# Designing a minibinder for a Caudoviricetes coil containing protein

The target is a coil containing protein from unclassified Caudoviricetes.

Target sequence: MKVENLAAKRFFIQCEDELFDLLPASGVVELPTGADKDYLNALAKQGRVRIHDALEIEDAVIFEPKEDDERELLETEYEILSGKKADGRWSDERLKEEIENLSE

Starting binder: SRMKRAIRRKIRILRILLRMGDRVTMQQLRLFGKYAVMALARGSKATARKAQRFGRRPMAAGLSKREYILRNIRYYERLDAQ

Folding the sequences together gives this model.
Amino acid sequence: MKVENLAAKRFFIQCEDELFDLLPASGVVELPTGADKDYLNALAKQGRVRIHDALEIEDAVIFEPKEDDERELLETEYEILSGKKADGRWSDERLKEEIENLSE
Amino acid sequence: SRMKRAIRRKIRILRILLRMGDRVTMQQLRLFGKYAVMALARGSKATARKAQRFGRRPMAAGLSKREYILRNIRYYERLDAQ
């Protein structure tokens, strides 16, 4: 978990194995394992810290990598480049053409 | 090799996203993380798992979208060099 102290005073953050000294003006720092999220969230609501773990990390499932799915890879690439889902009725050739057009 | 081609395709996509700038959404960046895992698994499941773990860490960092993309480019350039 990464946090940034935005205030002019230090905060002591209870972690699994230590009481971490979150100093002012120290930039973005990595907290030890087990940092007290309730306290950090309270500080963030007060505008005293910024929590840099805001993107969807609660996804605890590590995907098993799929080995072979050509169509799924193409549809995902199209969605990455266009921001829109590919049309499931498109042929693989049409989908490749649309991807190439977005890569220009 | 297939692995090298997959890595270079990821770099190409990231450079396109870098050009798009602020028009890129966070959902598109999350999809890139998933795409990296799927494409790399065709060459090496171990490499795909490492890329998955790498992609998850920077996603949470609060970095600008531009910096997130640049970190990913550097990561895949290192993979391509080994």

All structures here are computer models, and every effect on binding is predicted from them rather than measured.

## Binder helix 2 and the area around target Ile80

Do L31I, A48I and R49Y strengthen or weaken binding relative to the starting binder, our first working design? Neither; predicted binding is about equal. In binder helix 2, Ile31 rests against target Glu79 and Ile80 as Leu31 did, plausibly because it is equally large and nonpolar. The other two positions, in helix 3, only graze the target before and after. The binder shifts, trading some contacts for others, and the substitutions are not kept.

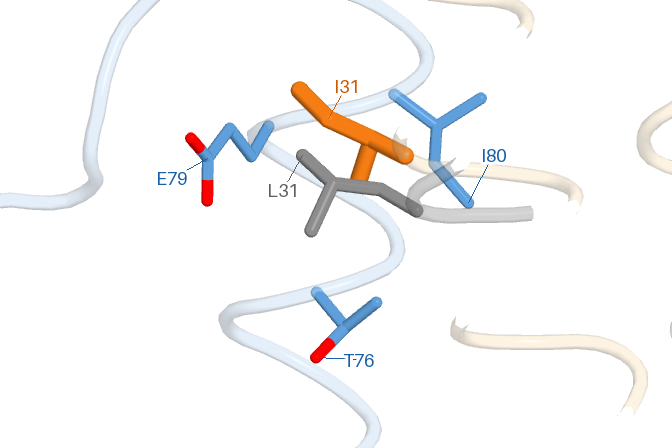
L31I beside target Thr76, Glu79 and Ile80, with the old side chain in gray, the new one in orange and target residues in blue. Only one of the repeated predictions is pictured each time, with dashes for its possible hydrogen bonds; a bond that most other predictions lack is treated as absent in the text.

Do R9K, R12Y and L31F damage binding? They do; predicted binding suffers, and no reliable bound arrangement emerges. In the working design, Arg9 and Arg12 of helix 1 form salt bridges with target Glu77 and Glu100. Lysine keeps its charge but has less reach, tyrosine is uncharged, and phenylalanine may crowd target Ile80. Any of the three could be responsible.

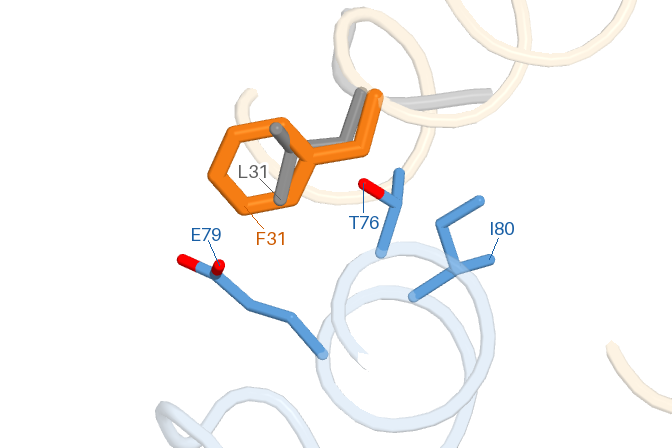
L31F laid onto the earlier pose, near target Thr76, Glu79 and Ile80.

Compared with the working design, does L31D improve binding? No, predicted binding declines, and the model cannot place the binder with confidence. Aspartate probably fails to replace the nonpolar contact of Leu31 with target Ile80, while bringing a negative charge close to target Glu79.

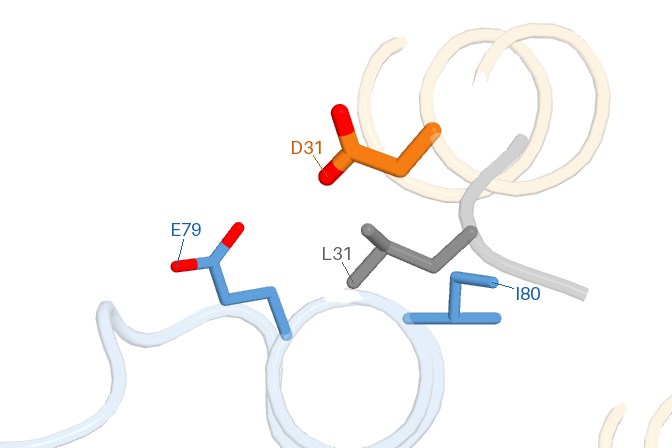
L31D with target Glu79 and Ile80.

## The interface rim and binder helix 1

How is binding affected by P58N and A60S? Hardly at all, the prediction says. Neither position in binder helix 3 had a steady contact. After a shift in pose, Asn58 still has none and Ser60 only brushes target Asp38 and Asn41. The working design stays as it is.

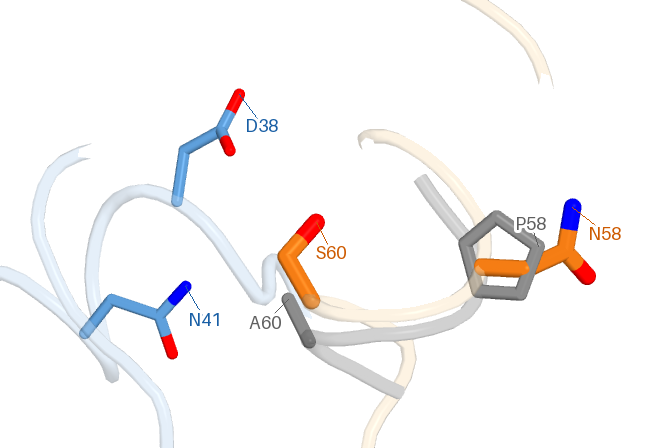
A60S and P58N near target Asp38 and Asn41, with the old binder laid onto the new pose.

Is it true that I16V, P58N and R71Y would leave binding unaffected? No, predicted binding rises, and this candidate becomes the working design. In helix 1, the smaller Val16 keeps the contacts of Ile16 with target Leu81 and Ser103. Neither Asn58 nor Tyr71, in helix 4, holds a steady contact.

The pose moves, and binder Arg19 gains a hydrogen bond to the backbone of target Glu104. Meanwhile binder Tyr35 loses its hydrogen bond and packing with target Glu77, and binder Val37 leaves target Pro65. These exchanges do not single out a cause.

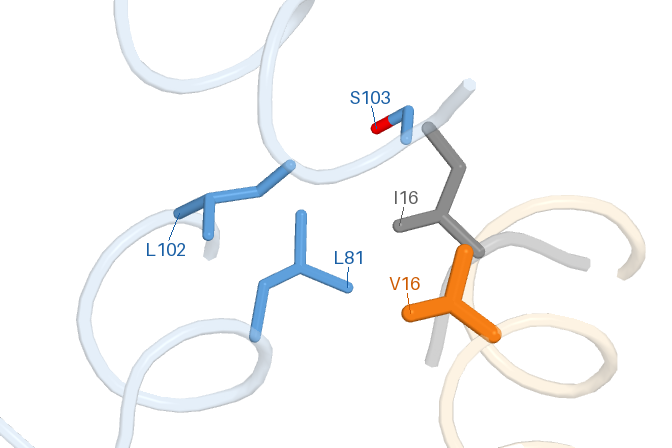
I16V with target Leu81, Leu102 and Ser103.

Is the candidate with R9K, K34V and A61Q a stronger or weaker binder than the working design? Weaker, by prediction, with no dependable model of the complex. Binder Arg9 had paired with target Glu77, Lys34 in helix 2 had lain against target Phe63, and Ala61 in helix 3 had no regular partner. R9K has now appeared in two poorer candidates, which suggests that lysine is a weak stand-in here, but both carried other substitutions.

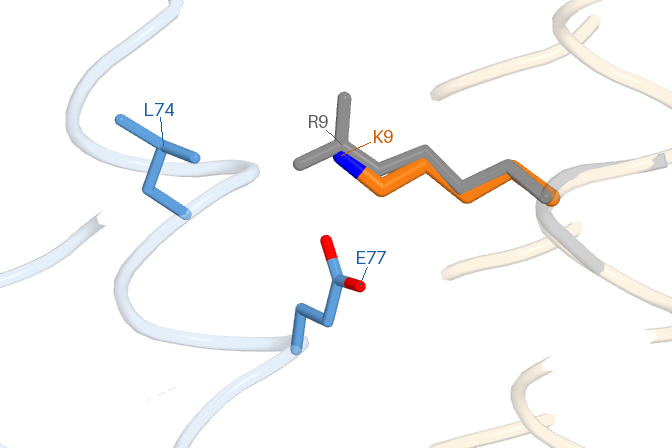
R9K laid onto the earlier pose, near target Leu74 and Glu77.

## Around the target helix from Asp69 to Ser82

Do M20L, Y35F and A61V harm binding? They do; predicted binding falls steeply, and the binder's placement becomes uncertain. Binder Met20 only skimmed target Leu81 and Ala61 had no lasting contact, whereas Tyr35 in helix 2 covered target Leu73, Thr76 and Ile80. That makes Y35F a natural suspect. Yet phenylalanine removes only the hydroxyl, whose hydrogen bond to target Glu77 was already gone, so the contacts do not account for so large a drop.

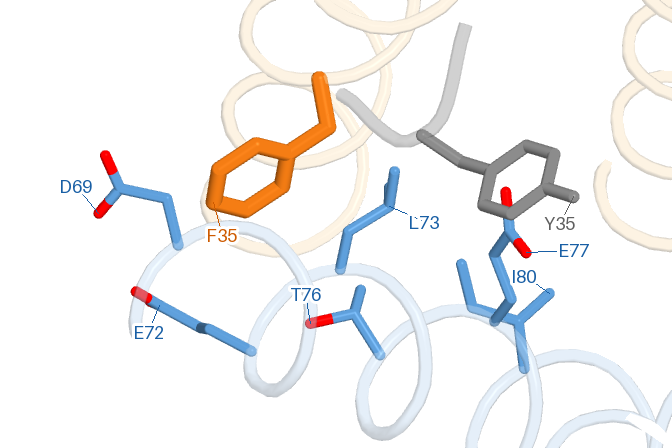
Y35F among target residues including Leu73, Thr76, Glu77 and Ile80.

Does I13F bind better than the working design? No, it is predicted to bind worse, and it yields no trustworthy pose. Ile13 in binder helix 1 fits against target Glu77 and Leu81. Phenylalanine is also nonpolar, so the likely problem is shape: a broad, rigid ring may not fit where the branched side chain did.

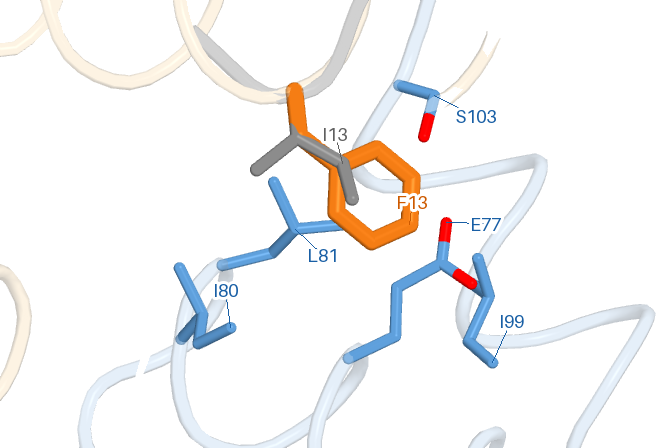
I13F laid onto the earlier pose, near target Glu77, Ile80, Leu81 and Ile99.

## Binder helix 3, the target's loops and neighboring sites

What do K10A and R56K do to binding? They improve it in the prediction, and both are carried forward. Position 10 in helix 1 has no steady contact with either side chain. In helix 3, Arg56 had none, but Lys56 lies against target Ile57, presumably using the nonpolar part of its chain.

The binder also resettles. Its Lys34 and Arg42 form salt bridges with target Glu72 and Glu70, and its Tyr35 regains contact with target Glu77, while its Phe32 eases away from target Ile80. The benefit could come from either substitution or from this wider adjustment.

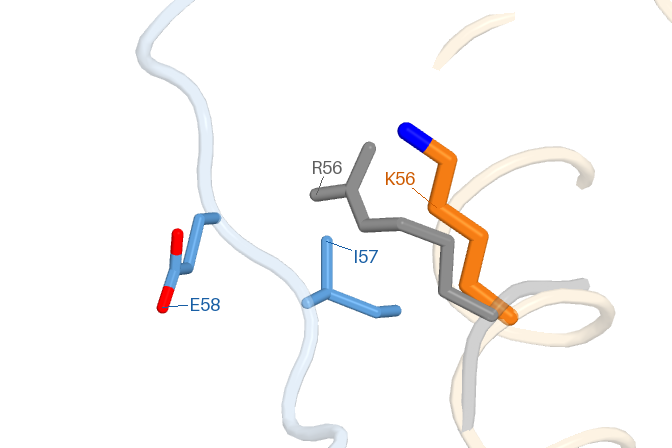
R56K near target Ile57 and Glu58, with the old binder laid onto the new pose.

Would R19N, Q52K and E67D leave binding unchanged? No, it is expected to drop. Arg19 in binder helix 1 had hydrogen bonds to the backbone of target Ser103 and Glu104, and the shorter Asn19 makes no steady contact. Lys52 in helix 3 grazes target Phe63 as glutamine did, and position 67 in helix 4 remains without a partner. Lost reach at position 19 is the most visible explanation, although the pose also shifts.

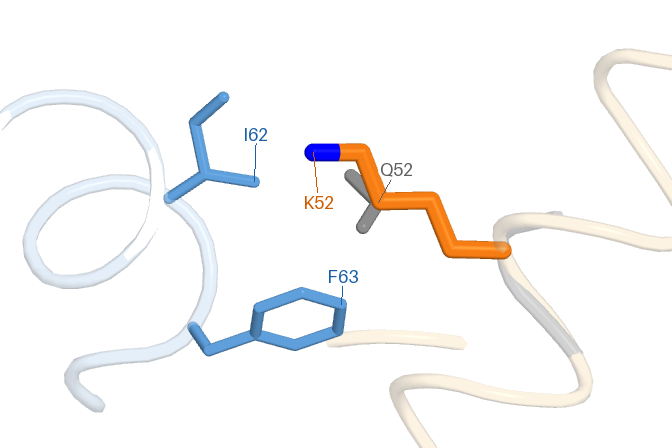
Q52K near target Ile62 and Phe63, with the old binder laid onto the new pose.

Does V37T raise or lower binding relative to the working design? Neither; the two are predicted to be about equal. Val37 in binder helix 2 touches target Phe63 and Pro65, while the similarly shaped but more polar Thr37 has no steady contact. Those contacts seem to contribute little, and the working design is unchanged.

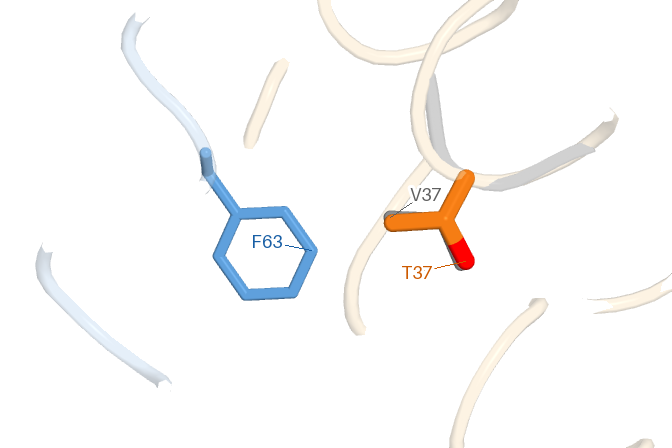
V37T near target Phe63, with the old binder laid onto the new pose.

Does combining V37T with K50E and R57N damage binding? It doesn't; predicted binding improves, giving a new working design. Thr37 touches target Phe63, and position 50 in helix 3 has no steady partner before or after. Further along that helix, Arg57 had only brushed target Ile57, whereas Asn57 sits against target Lys2 and hydrogen bonds to both Lys2 and Glu30. An amide can donate and accept hydrogen bonds, which suits these oppositely charged neighbors.

Binder Asn58 now meets target Val28, and binder Arg53 forms a salt bridge with target Glu30, though it also approaches the like charge of target Lys2. Since V37T alone made little difference, the gain probably involves the other two substitutions, with R57N offering the clearer mechanism.

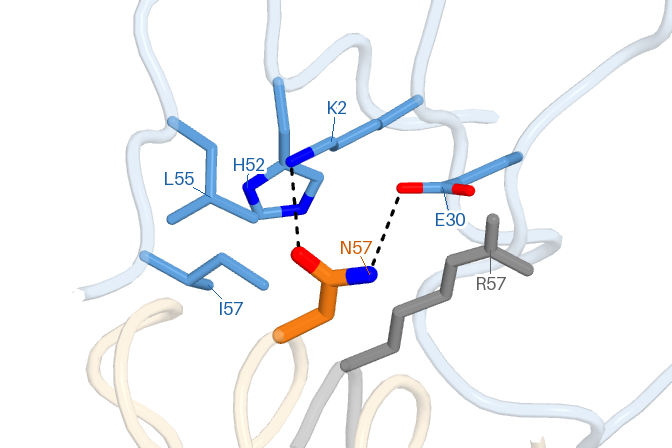
R57N with target Lys2, Glu30, His52, Leu55 and Ile57.

Against this working design, do K34N, N58M and A61M improve binding? No, computed binding declines. Binder Lys34 had a salt bridge with target Glu72, Asn58 lay against target Val28 and hydrogen bonded to its backbone, and Ala61 lightly touched target Val28, His52 and Leu55. None of the replacements holds a steady contact. The pose shifts, and binder Arg53 leaves target Lys2, Glu30 and Ile57. The methionines may unseat helix 3, but this candidate cannot separate the three effects.

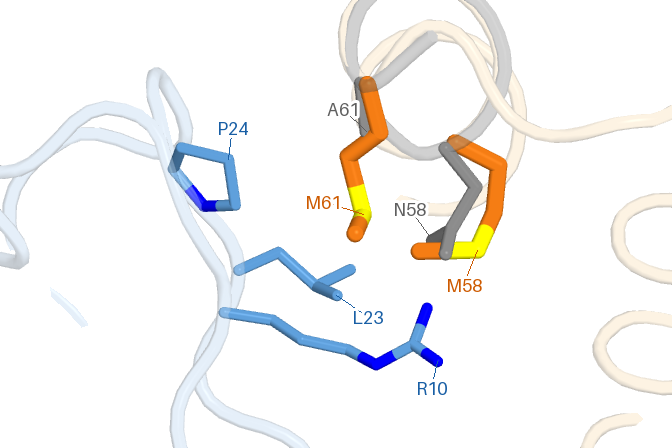
A61M and N58M with target Arg10, Leu23 and Pro24, the old binder laid onto the new pose.

How does N58I alone affect binding? Negatively, according to the model. The isoleucine side chain cannot hydrogen bond to the backbone of target Val28, and it finds no other contact. Again the binder moves and its Arg53 loses the same partners. Asn58 made no steady contact when first introduced, but it now appears to help anchor helix 3.

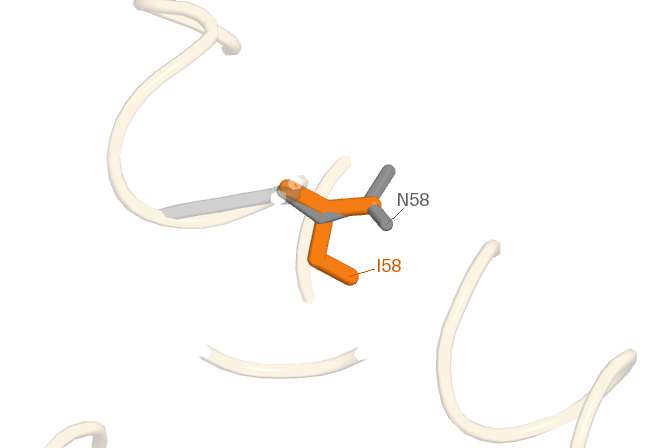
N58I, with the old binder laid onto the new pose and no target residue close enough to draw.

## The target's acidic helix and the binder residues facing it

Is it true that K34D would have no effect on binding? No, predicted binding rises, and Asp34 joins the working design. The salt bridge from binder helix 2 to target Glu72 disappears, aspartate makes no steady contact, and binder Arg78 loses a hydrogen bond to target Ser26. The contacts do not explain the gain, but they do show that a modelled salt bridge can be dispensable.

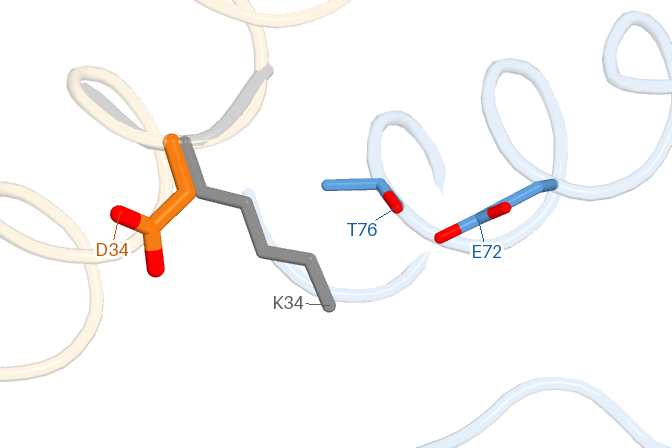
K34D with target Glu72 and Thr76.

Does the R9H candidate hold the target more tightly or less tightly than the working design? Neither; predicted binding stays about level. His9 in binder helix 1 still lies against target Glu77, with a hydrogen bond in place of the salt bridge. Binder Arg12 loses its pairing with target Glu100, while binder Met38 picks up target Phe63. A polar contact at position 9 may therefore be enough without a full charge. The working design keeps Arg9.

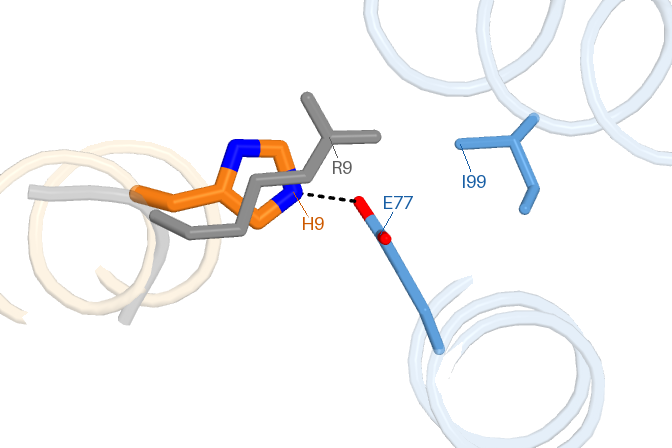
R9H with target Glu77 and Ile99.

Do L31Y, F32W and N58L damage binding? They do; predicted binding suffers badly, and no convincing pose is found. Binder Leu31 had fitted against target Glu79 and Ile80, with Phe32 just grazing Ile80, so two larger side chains may crowd that patch. Leucine at 58 also cannot supply the hydrogen bond to target Val28. Both problems may contribute.

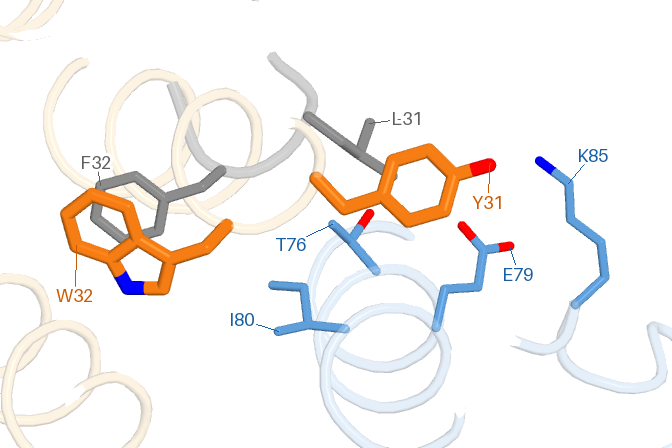
L31Y and F32W with target Thr76, Glu79, Ile80 and Lys85.

Compared with the working design, do R9H, L17R and A41H improve binding? No, predicted binding is far worse, and the model settles on no reliable arrangement. R9H was tolerated alone, which points toward the other two. L17R puts a charge where Leu17 in binder helix 1 met the nonpolar target Ile80. A41H adds bulk in helix 2, where alanine just reached target Ile62.

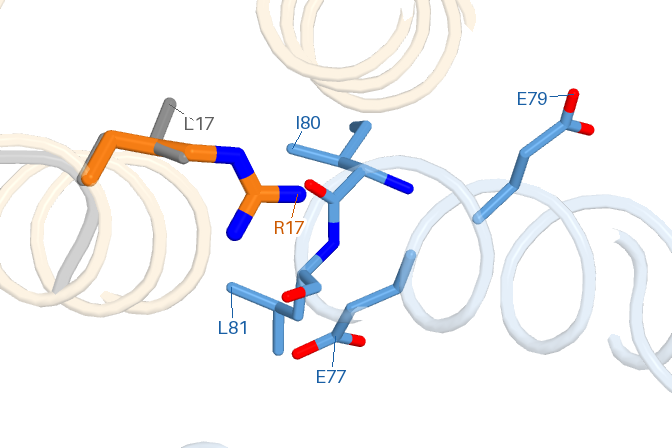
L17R laid onto the earlier pose, near target Glu77, Glu79, Ile80 and Leu81.

How is binding affected by L31V and Y35M? Very negatively, in the prediction. The shorter Val31 keeps target Ile80 but loses Glu79. Binder Tyr35 had spanned target Leu73, Thr76, Glu77 and Ile80, whereas Met35 reaches only Thr76. Elsewhere, binder Arg12 switches from target Glu100 to Glu77, Met38 leaves target Thr76, and Asn57 loses its hydrogen bond to target Glu30. Both replacements are nonpolar, so the loss probably reflects poorer coverage of the target helix. Neither is kept.

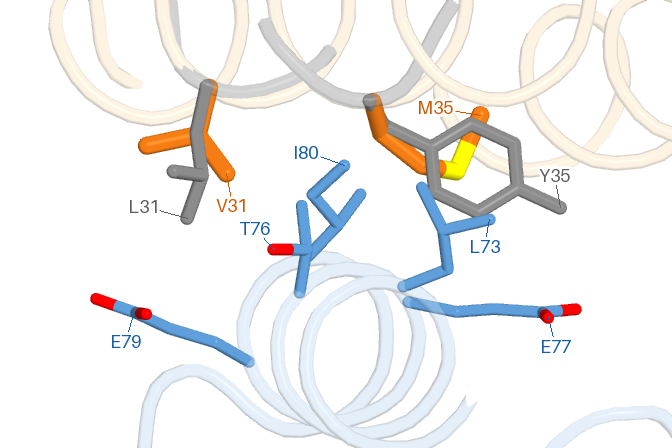
Y35M and L31V with target Leu73, Thr76, Glu77, Glu79 and Ile80.

## What this target wants from a binder

The best design overall carries K10A, I16V, K34D, V37T, K50E, R56K, R57N, P58N and R71Y. Its modelled interface is confident, and it is predicted to bind far better than the starting binder.

Final binder: SRMKRAIRRAIRILRVLLRMGDRVTMQQLRLFGDYATMALARGSKATAREAQRFGKNNMAAGLSKREYILYNIRYYERLDAQ

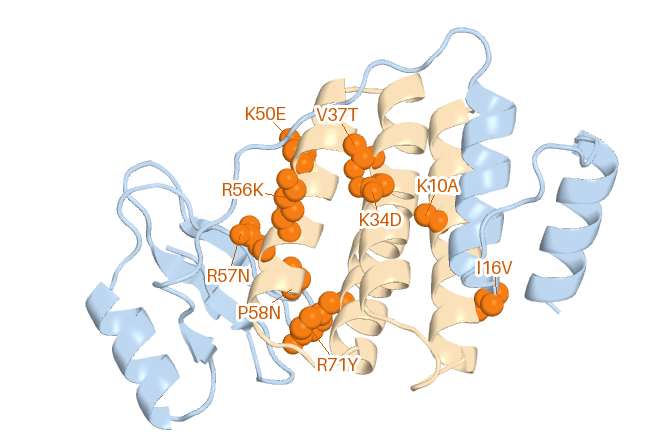
The final complex, with the target in pale blue, the binder in pale orange and side chains that differ from the start as orange spheres.

The predictions favor a closely fitted, largely nonpolar core over target Leu73, Thr76, Ile80 and Leu81. The binder supplies it with Ile13, Val16, Leu17, Leu31, Met38 and the broad ring of Tyr35, with isoleucine apparently acceptable at 31. Phenylalanine at 13 and aspartate at 31 each lower predicted binding alone. Larger rings at 31 and 32, arginine at 17 and replacements for Tyr35 are also best avoided, though that evidence comes only from combined substitutions.

Around the core, the models favor polar side chains that reach specific partners. Binder Arg9, Arg12, Arg42 and Lys45 pair with target Glu77, Glu100, Glu70 and Glu64, and binder Arg19 and Gln28 hydrogen bond to the backbone of target Ser103 and Ile80. Positive charge is not favored everywhere on this acidic target: histidine serves about as well at binder position 9, and aspartate is preferred to lysine at 34.

At the second patch, the predictions favor binder Asn57 bridging target Lys2 and Glu30, and Asn58 bonding to the backbone of target Val28. Binder Arg53 pairs with target Glu30 and Asp59, Lys56 rests on target Ile57, and Tyr71 hydrogen bonds to target Glu4. Once this patch has formed, avoid a nonpolar side chain at 58, since every candidate with one is predicted to bind worse.